How does a small helical protein get a grip on a surface where arginines stand beside a tryptophan, prolines and exposed β-strands? Nonpolar patches favor being covered, but every charge or backbone group covered with them gives up water and needs a new partner. That is the problem posed by our target, a putative pre-16S rRNA nuclease from Pseudomonadota.

Here is the target: MPASAPRPRTVLAFDYGSVRIGVAVGSELTGSARPLATLAGRDWTAIGRLIDEWRPDACVVGVPRHADGSESETTRGALRFARQLDGRYGLPVATHDERLSSYAAAGRLAAAPASRRRSGPGLDAAAAALILESWFATVRNDPPCNSTPNA

And here is the starting minibinder, of 87 residues: MSEEEKRVKRDVKILVDFMRINLEILKEIPDLDPEIVEKIINILYKNRRKLRDAGASEEDLKEIKNVLDEYLDFLEEVEEEAKKRRQ

Folding the sequences together gives this model.
């Protein structure tokens, strides 16, 4: 992070999958993220509507890797998706290593039986919210709305 | 309204939606430690102050406070359940 205090951004996060994509939105000001939707495949019409509604300043795409850091086919798909977001919308797109999200928000999701309730945006959208909260904690070095130890 | 006011409105909506969703999740956790709920409430109060300082309207700040009151009610429930477990 730069030493100056840039204005906080509104950010969309994506949990990329070849079949389904989870979407969440978050605020850098509060470090809070909320699930938005689970989309089928690369539904660019739905993504465009979310961008029009939320007017994000940036996007984050979760990037799954093998435990040793090597890439999988899903890794390459996520990176391609990130480039497509940039190309379609002209928004800054960051990638976030999904291995990093487990310590901040996984505790909440693992402890919460709400994953069994099928109301609202679904599990993929909840995963996107965890990715975004983890990314906020990494970039800002602030805890999300739940306590997260600084690294 | 200005771009800054629109941004603050979006930040409020994100926080309120998060608060309501997170409360539903917390209510599903068996044997929840009251100290965890207390810490969450403190973070949410801090975030409400950040939004006030960023120019959130009184109407928006009241909405956030109303949801915070729901968290305080929930904390009382969790504290009562924790007392029963220690018997």
């Amino acid at each position: 992070m730069p030493a100056s205090a840039p204005r906080p951004r509104t950010v969309l996060a994506f949990d990329y999958g070849s079949v389904r994509i989870g979407v969440a939105v978050g605020s850098e000001l509060t470090g809070s993220a909320r699930p938005l939707a689970t989309l089928a495949g690369r539904d660019w019409t739905a993504i465009g509507r979310l961008i029009d509604e939320w007017r994000p300043d940036a996007c984050v795409v979760g990037v799954p890797r093998h435990a040793d850091g090597s890439e999988s086919e899903t890794t390459r798909g996520a990176l391609r998706f990130a480039r497509q977001l940039d190309g379609r919308y002209g928004l800054p797109v960051a990638t976030h290593d999904e291995r990093l999200s487990s310590y901040a928000a996984a505790g909440r999701l693992a402890a919460a039986p709400a994953s069994r309730r099928r109301s609202g945006p679904g599990l993929d959208a909840a995963a996107a919210a965890l990715i975004l909260e983890s990314w906020f904690a990494t970039v800002r070095n602030d805890p999300p709305c739940n306590s997260t130890p600084n690294a | 309204m200005s771009e800054e006011e629109k941004r603050v409105k979006r930040d409020v909506k994100i926080l309120v939606d998060f608060m309501r969703i997170n409360l539903e999740i917390l209510k599903e956790i068996p044997d929840l430690d009251p100290e965890i709920v207390e810490k969450i409430i403190n973070i949410l109060y801090k975030n409400r102050r950040k939004l006030r300082d960023a120019g959130a309207s009184e109407e928006d700040l009241k909405e956030i406070k109303n949801v915070l009151d729901e968290y305080l009610d929930f904390l009382e429930e969790v504290e009562e359940e924790a007392k029963k477990r220690r018997q």

All the complexes are computer models, so both structures and binding outcomes are predicted rather than measured. The binder's first helix lies across the target's strands, and its second reaches the loop at the target's Leu29 and Thr30. Each round makes substitutions in the best design so far, which we call the parent.

We begin with D17Y, in the first helix, and the prediction is essentially no change from the parent. The binder's Asp17 forms a salt bridge with the target's Arg34. Tyrosine gives that up but lies against both Arg34 and Pro35, so packing may compensate for the lost charge pair. We keep the starting design.

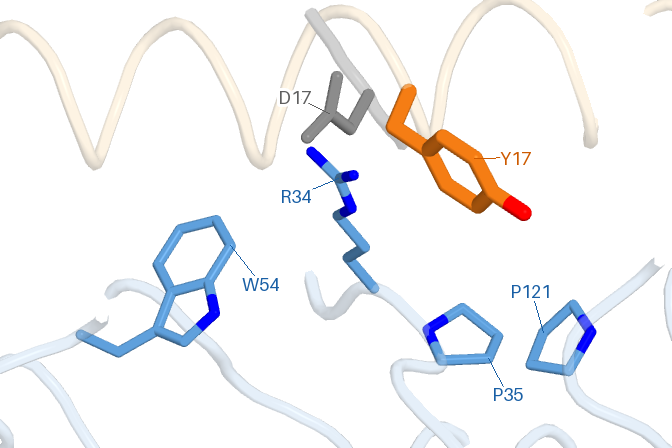
D17Y near the target's Arg34 and Pro35, with the old side chain gray, the new one orange and target residues blue. In every panel, a dashed line is a polar contact in that particular model; the text follows the consensus of the predictions, so the two can differ.

The D17E variant is predicted to lose affinity. Glutamate keeps the charge that pairs with the target's Arg34 and adds just one methylene, yet the complex no longer models reliably. Charge alone is apparently not enough here.

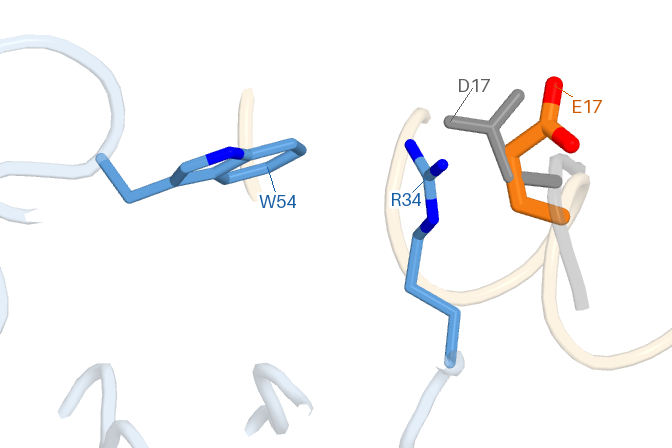
D17E with the target's Arg34 and Trp54.

Next, E28Q with L44I weakens predicted binding. The binder's Glu28, at the end of the first helix, rests on the target's Pro113, while Leu44, in the second, has no consistent target contact. One substitution removes a charge and the other adds β-branching, which helices tolerate less well. With no dependable pose, we cannot apportion the loss.

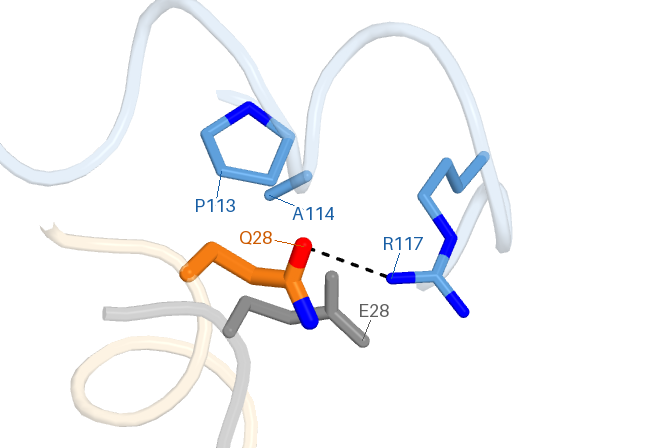
E28Q with the target's Pro113, Ala114 and Arg117.

The binder with I21V underperforms the parent in the model. Its Ile21, in the first helix, sits against the target's Pro35. Valine is one carbon smaller and may cover that ring less well, though the variant's placement is too uncertain to tell.

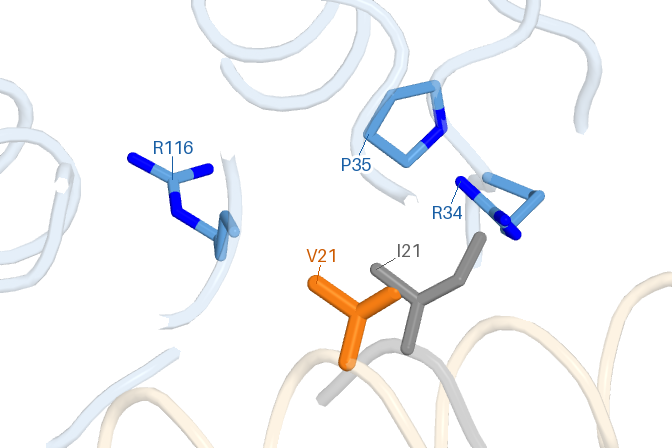
I21V with the target's Arg34, Pro35 and Arg116.

After D17R and L44M together, expected binding is reduced. The binder's salt-bridging aspartate becomes a positive residue where the target presents Arg34, so repulsion is plausible. But methionine also alters the second helix, and no clear binding mode emerges to separate the effects.

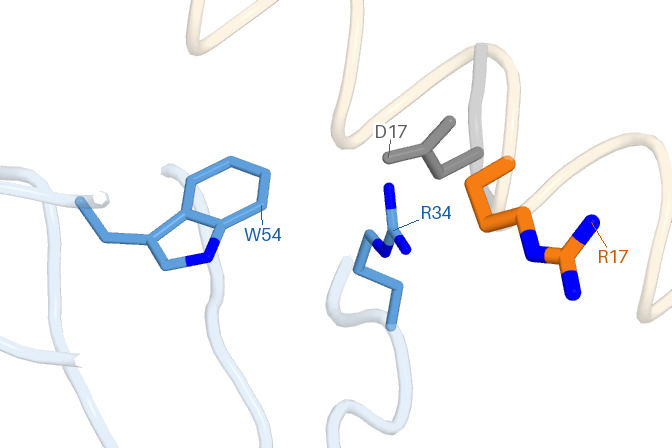
D17R with the target's Arg34 and Trp54.

Following R7F, predicted binding falls. The binder's Arg7, early in the first helix, sits against the target's own Arg7, but also hydrogen-bonds to the target's Pro8 backbone and pairs with its Asp57. Phenylalanine removes the like charge but can make neither polar interaction, which may be why it finds no convincing pose.

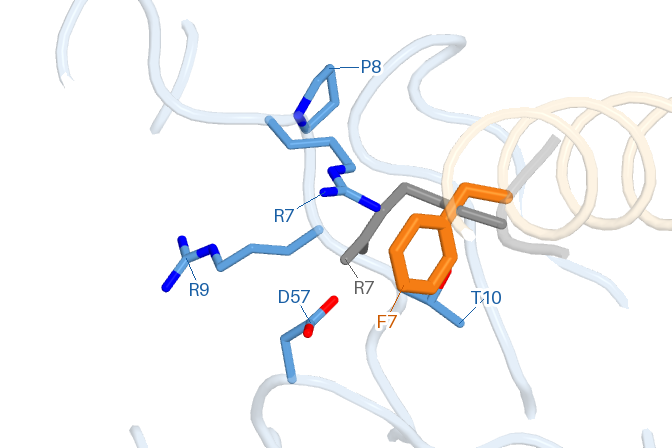
R7F with the target's Arg7, Pro8, Arg9 and Asp57.

Now I21V with E28R: a predicted regression from the parent. The binder's side chain over the target's Pro35 shrinks, the one over Pro113 reverses charge, and the docking is unreliable. Since I21V fares worse by itself, we learn little about the arginine.

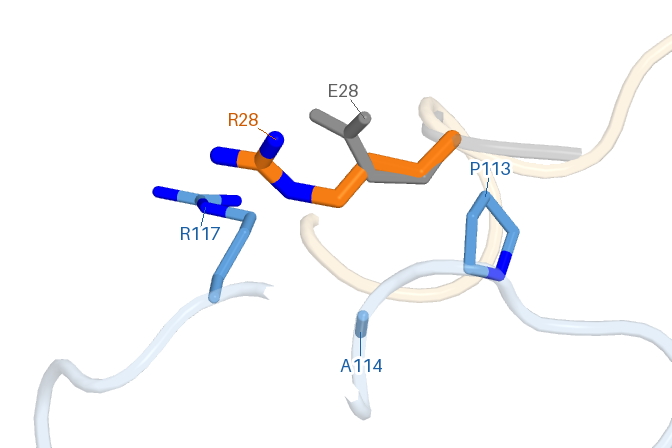
E28R, with the variant laid onto the earlier design's pose, near the target's Pro113 and Arg117.

The N22Q variant gains predicted affinity. The binder's Asn22, in the first helix, only grazes the target's Asn146, and glutamine has no persistent contact, so the interface does not explain the gain. Glutamine does favor helices more than asparagine, which may help. This variant becomes the parent.

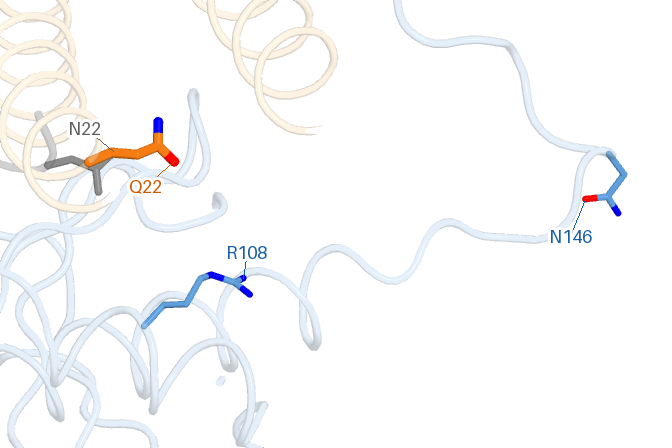
N22Q with the target's Arg108 and Asn146.

I14V with L51I sharply weakens modelled binding. The binder's Ile14, midway along the first helix, nestles among the target's Val25, Gly26, Ser27, Ser32 and Trp54, and Leu51, in the second helix, covers the target's Thr30. The variant has no trustworthy pose. These patches may demand a close fit, but either substitution could be responsible.

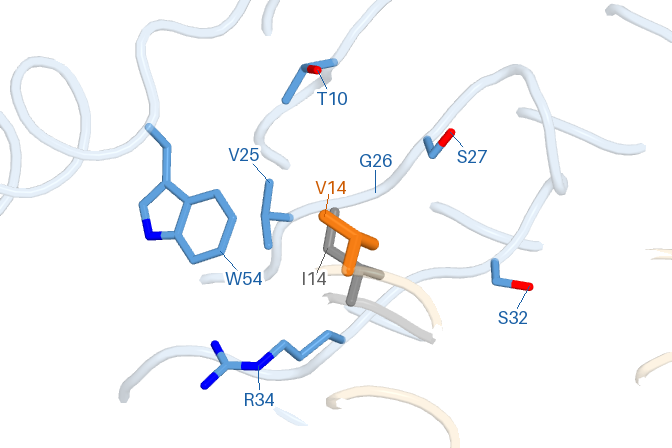
I14V with the target's Val25, Gly26, Ser27, Ser32 and Trp54.

The binder with F18H is predicted to outbind the parent. Phenylalanine, in the first helix, simply leans on the target's Ser32. Histidine keeps that contact and adds hydrogen bonds to the target's Ala33 backbone and Glu133. A ring with polar nitrogens seems to suit this exposed strand, and we carry it forward.

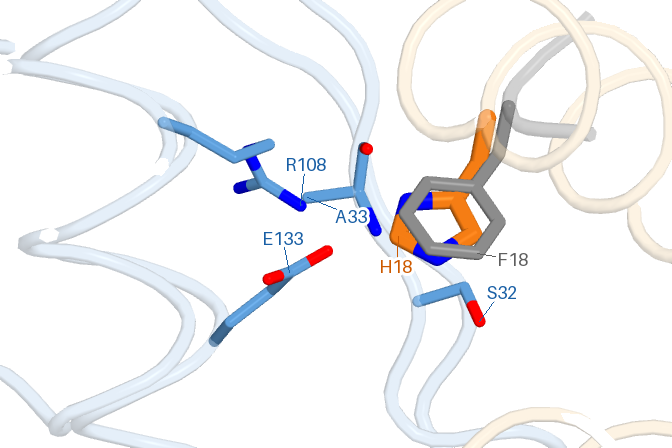
F18H with the target's Ser32, Ala33 and Glu133.

After R10N and D17L, both in the first helix, computed binding is greatly reduced. Like the arginine it replaces, Asn10 touches the target's Trp54 and bonds to its backbone. Leucine still meets the target's Arg34, without the salt bridge. The binder shifts, its Lys13 nears Arg34, and its His18 loses the bond to the target's Ala33. Tyrosine at 17 managed without the bridge, so lost charge is unlikely to be the whole story.

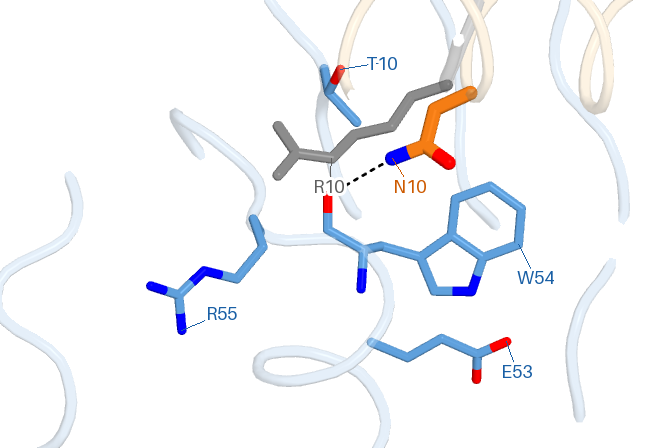
R10N with the target's Thr10, Trp54 and Arg55.

Following H18N, predicted binding declines. The binder's asparagine hydrogen-bonds to the target's Ser32 and touches Ala33, but loses histidine's bonds to the Ala33 backbone and Glu133. Polarity probably helps only with the right reach and geometry.

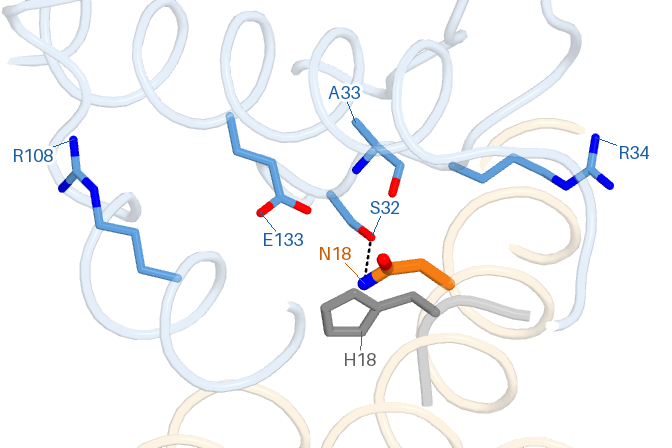
H18N with the target's Ser32, Ala33 and Glu133.

E4R with K50E is a step back from the parent in the prediction. In the binder's second helix, Glu50 turns a like-charge encounter with the target's Arg140 into a salt bridge. But at the start of the first helix, Arg4 forfeits glutamate's bridge to the target's Arg9. The pose moves, and the binder's Asp11 loses Arg9 too. Those losses may outweigh the new pair, though neither substitution is tested alone.

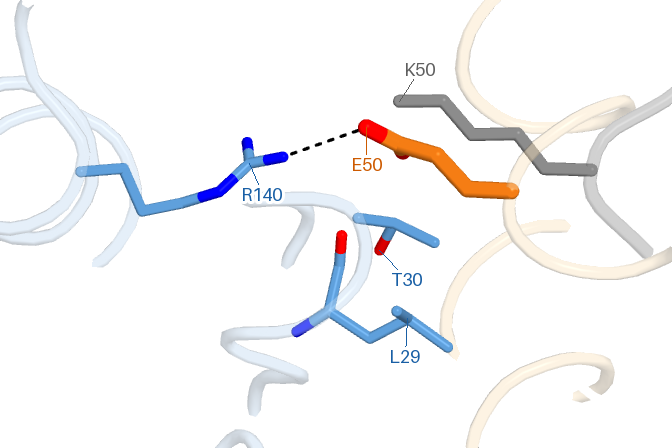
K50E with the target's Leu29, Thr30 and Arg140.

The variant with R7Y and I21F gains affinity in the model. The binder's Tyr7 stays against the target's Arg9 and trades a salt bridge with Asp57 for packing and a hydrogen bond, something phenylalanine there could not offer. Phe21 brings a broader face to the target's Pro35, and aromatic rings often suit proline. The credit belongs to the pair, and both join the parent.

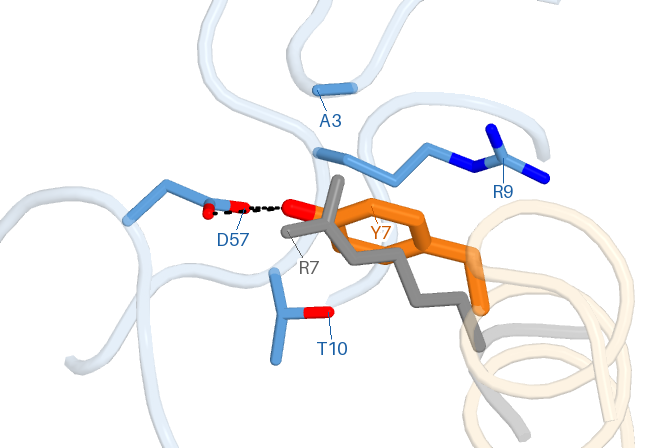
R7Y with the target's Arg9, Thr10 and Asp57.

E28L greatly weakens predicted binding. In this parent, the binder's Glu28 rests on the target's Pro113 and pairs with Arg116. Leucine instead contacts Ala112 and Arg116, and far along the helix, the binder's Glu4 and Tyr7 both lose the target's Arg9. Perhaps this new nonpolar contact pulls the helix out of its preferred position.

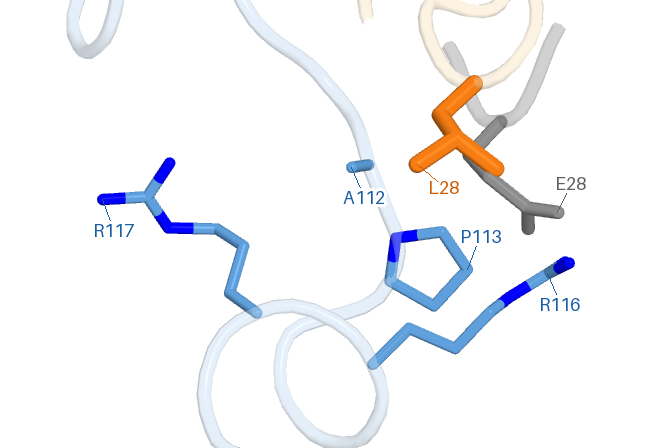
E28L with the target's Ala112, Pro113 and Arg116.

The binder with I29L roughly matches the parent in predicted affinity. In the loop after the first helix, isoleucine just brushes the target's Arg108, and leucine settles against it. That peripheral contact seems to add little, so we keep isoleucine.

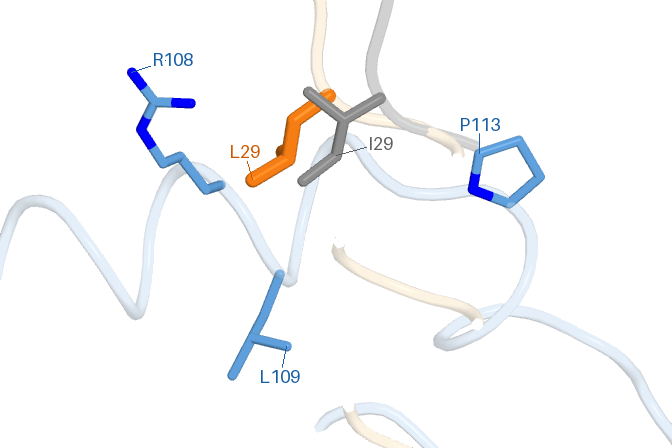
I29L with the target's Arg108, Leu109 and Pro113.

After E28S, expected binding is about unchanged. The binder's serine drops the salt bridge to the target's Arg116 and only skims Ala112 and Pro113. So the bridge looks dispensable, and leucine's penalty probably comes from what leucine adds. The parent retains glutamate.

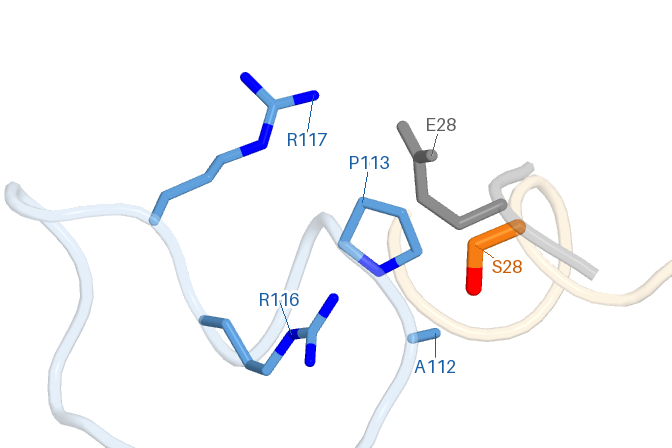
E28S with the target's Ala112, Pro113 and Arg116.

Following H18F, predicted binding drops steeply. The binder's histidine lies against the target's Ser32 and Ala33 and bonds to the Ala33 backbone. Phenylalanine cannot make that bond, and the model cannot place the variant with confidence. This reversal supports our earlier reading of histidine.

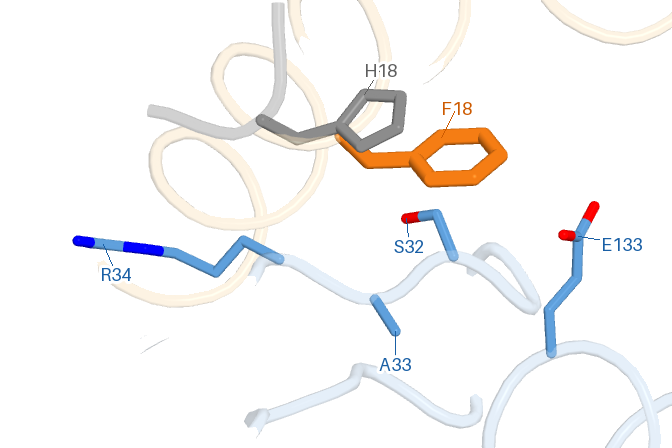
H18F with the target's Ser32, Ala33 and Glu133.

E4Y gives a large predicted regression from the parent. The binder's salt bridge to the target's Arg9 gives way to contact with Pro2. The pose shifts, and the binder's Tyr7 loses its hold on the target's Arg9 and Asp57. As with E4R, this suggests that the glutamate anchors this end of the helix.

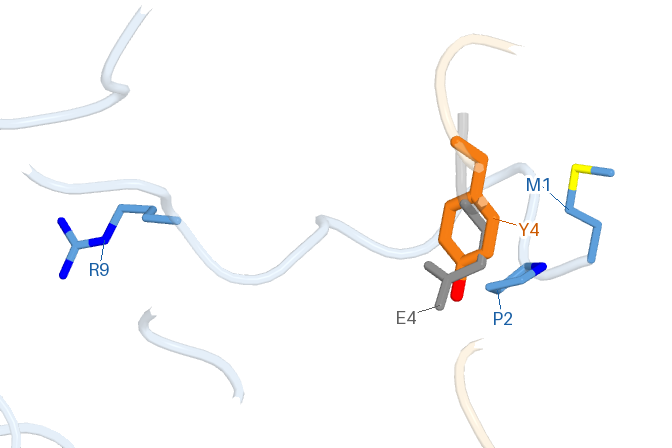
E4Y with the target's Met1, Pro2 and Arg9.

The best design overall therefore carries R7Y, F18H, I21F and N22Q. It has a confidently modelled interface and is predicted to bind far better than the starting design.

Here is its sequence: MSEEEKYVKRDVKILVDHMRFQLEILKEIPDLDPEIVEKIINILYKNRRKLRDAGASEEDLKEIKNVLDEYLDFLEEVEEEAKKRRQ

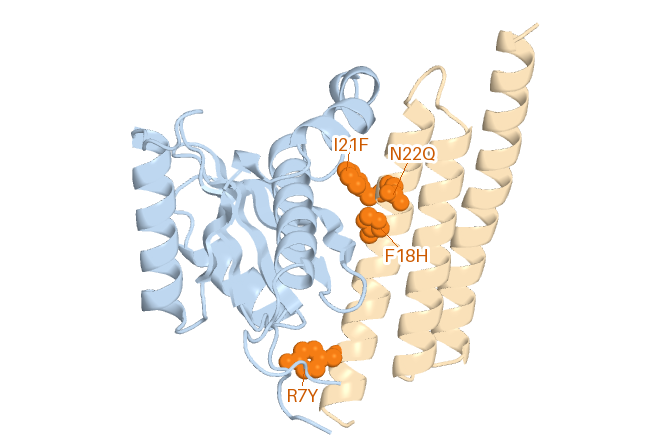
The whole final complex, with the target pale blue, the binder pale orange and side chains that differ from the start as orange spheres.

So what does this target want? The predictions favor a first helix with acidic Glu4 and Asp11 at the target's Arg9, and a hydrogen-bonding aromatic, Tyr7, at its Asp57. The binder's Arg10, Lys13 and Ile14 gather around the target's Trp54, with the isoleucine also covering the neighboring strand. Position 17 takes aspartate or tyrosine against the target's Arg34, position 18 prefers histidine for the target's Ala33 backbone, and position 21 favors a sizeable hydrophobe over its Pro35. Glutamine is preferred at 22, without an evident partner. From the second helix, Asn47, Lys50 and Leu51 hold the target's Leu29 and Thr30 loop.

The models argue against removing the acid at 4, against phenylalanine at 7 or 18, and against asparagine at 18, glutamate at 17, valine at 21 or leucine at 28, although serine at 28 and leucine at 29 are tolerated. They also disfavor changing the hydrophobes at 14 and 51 together. Above all, they favor substitutions that preserve the contacts along the rest of the helix, since a new local contact can cost more elsewhere than it gains.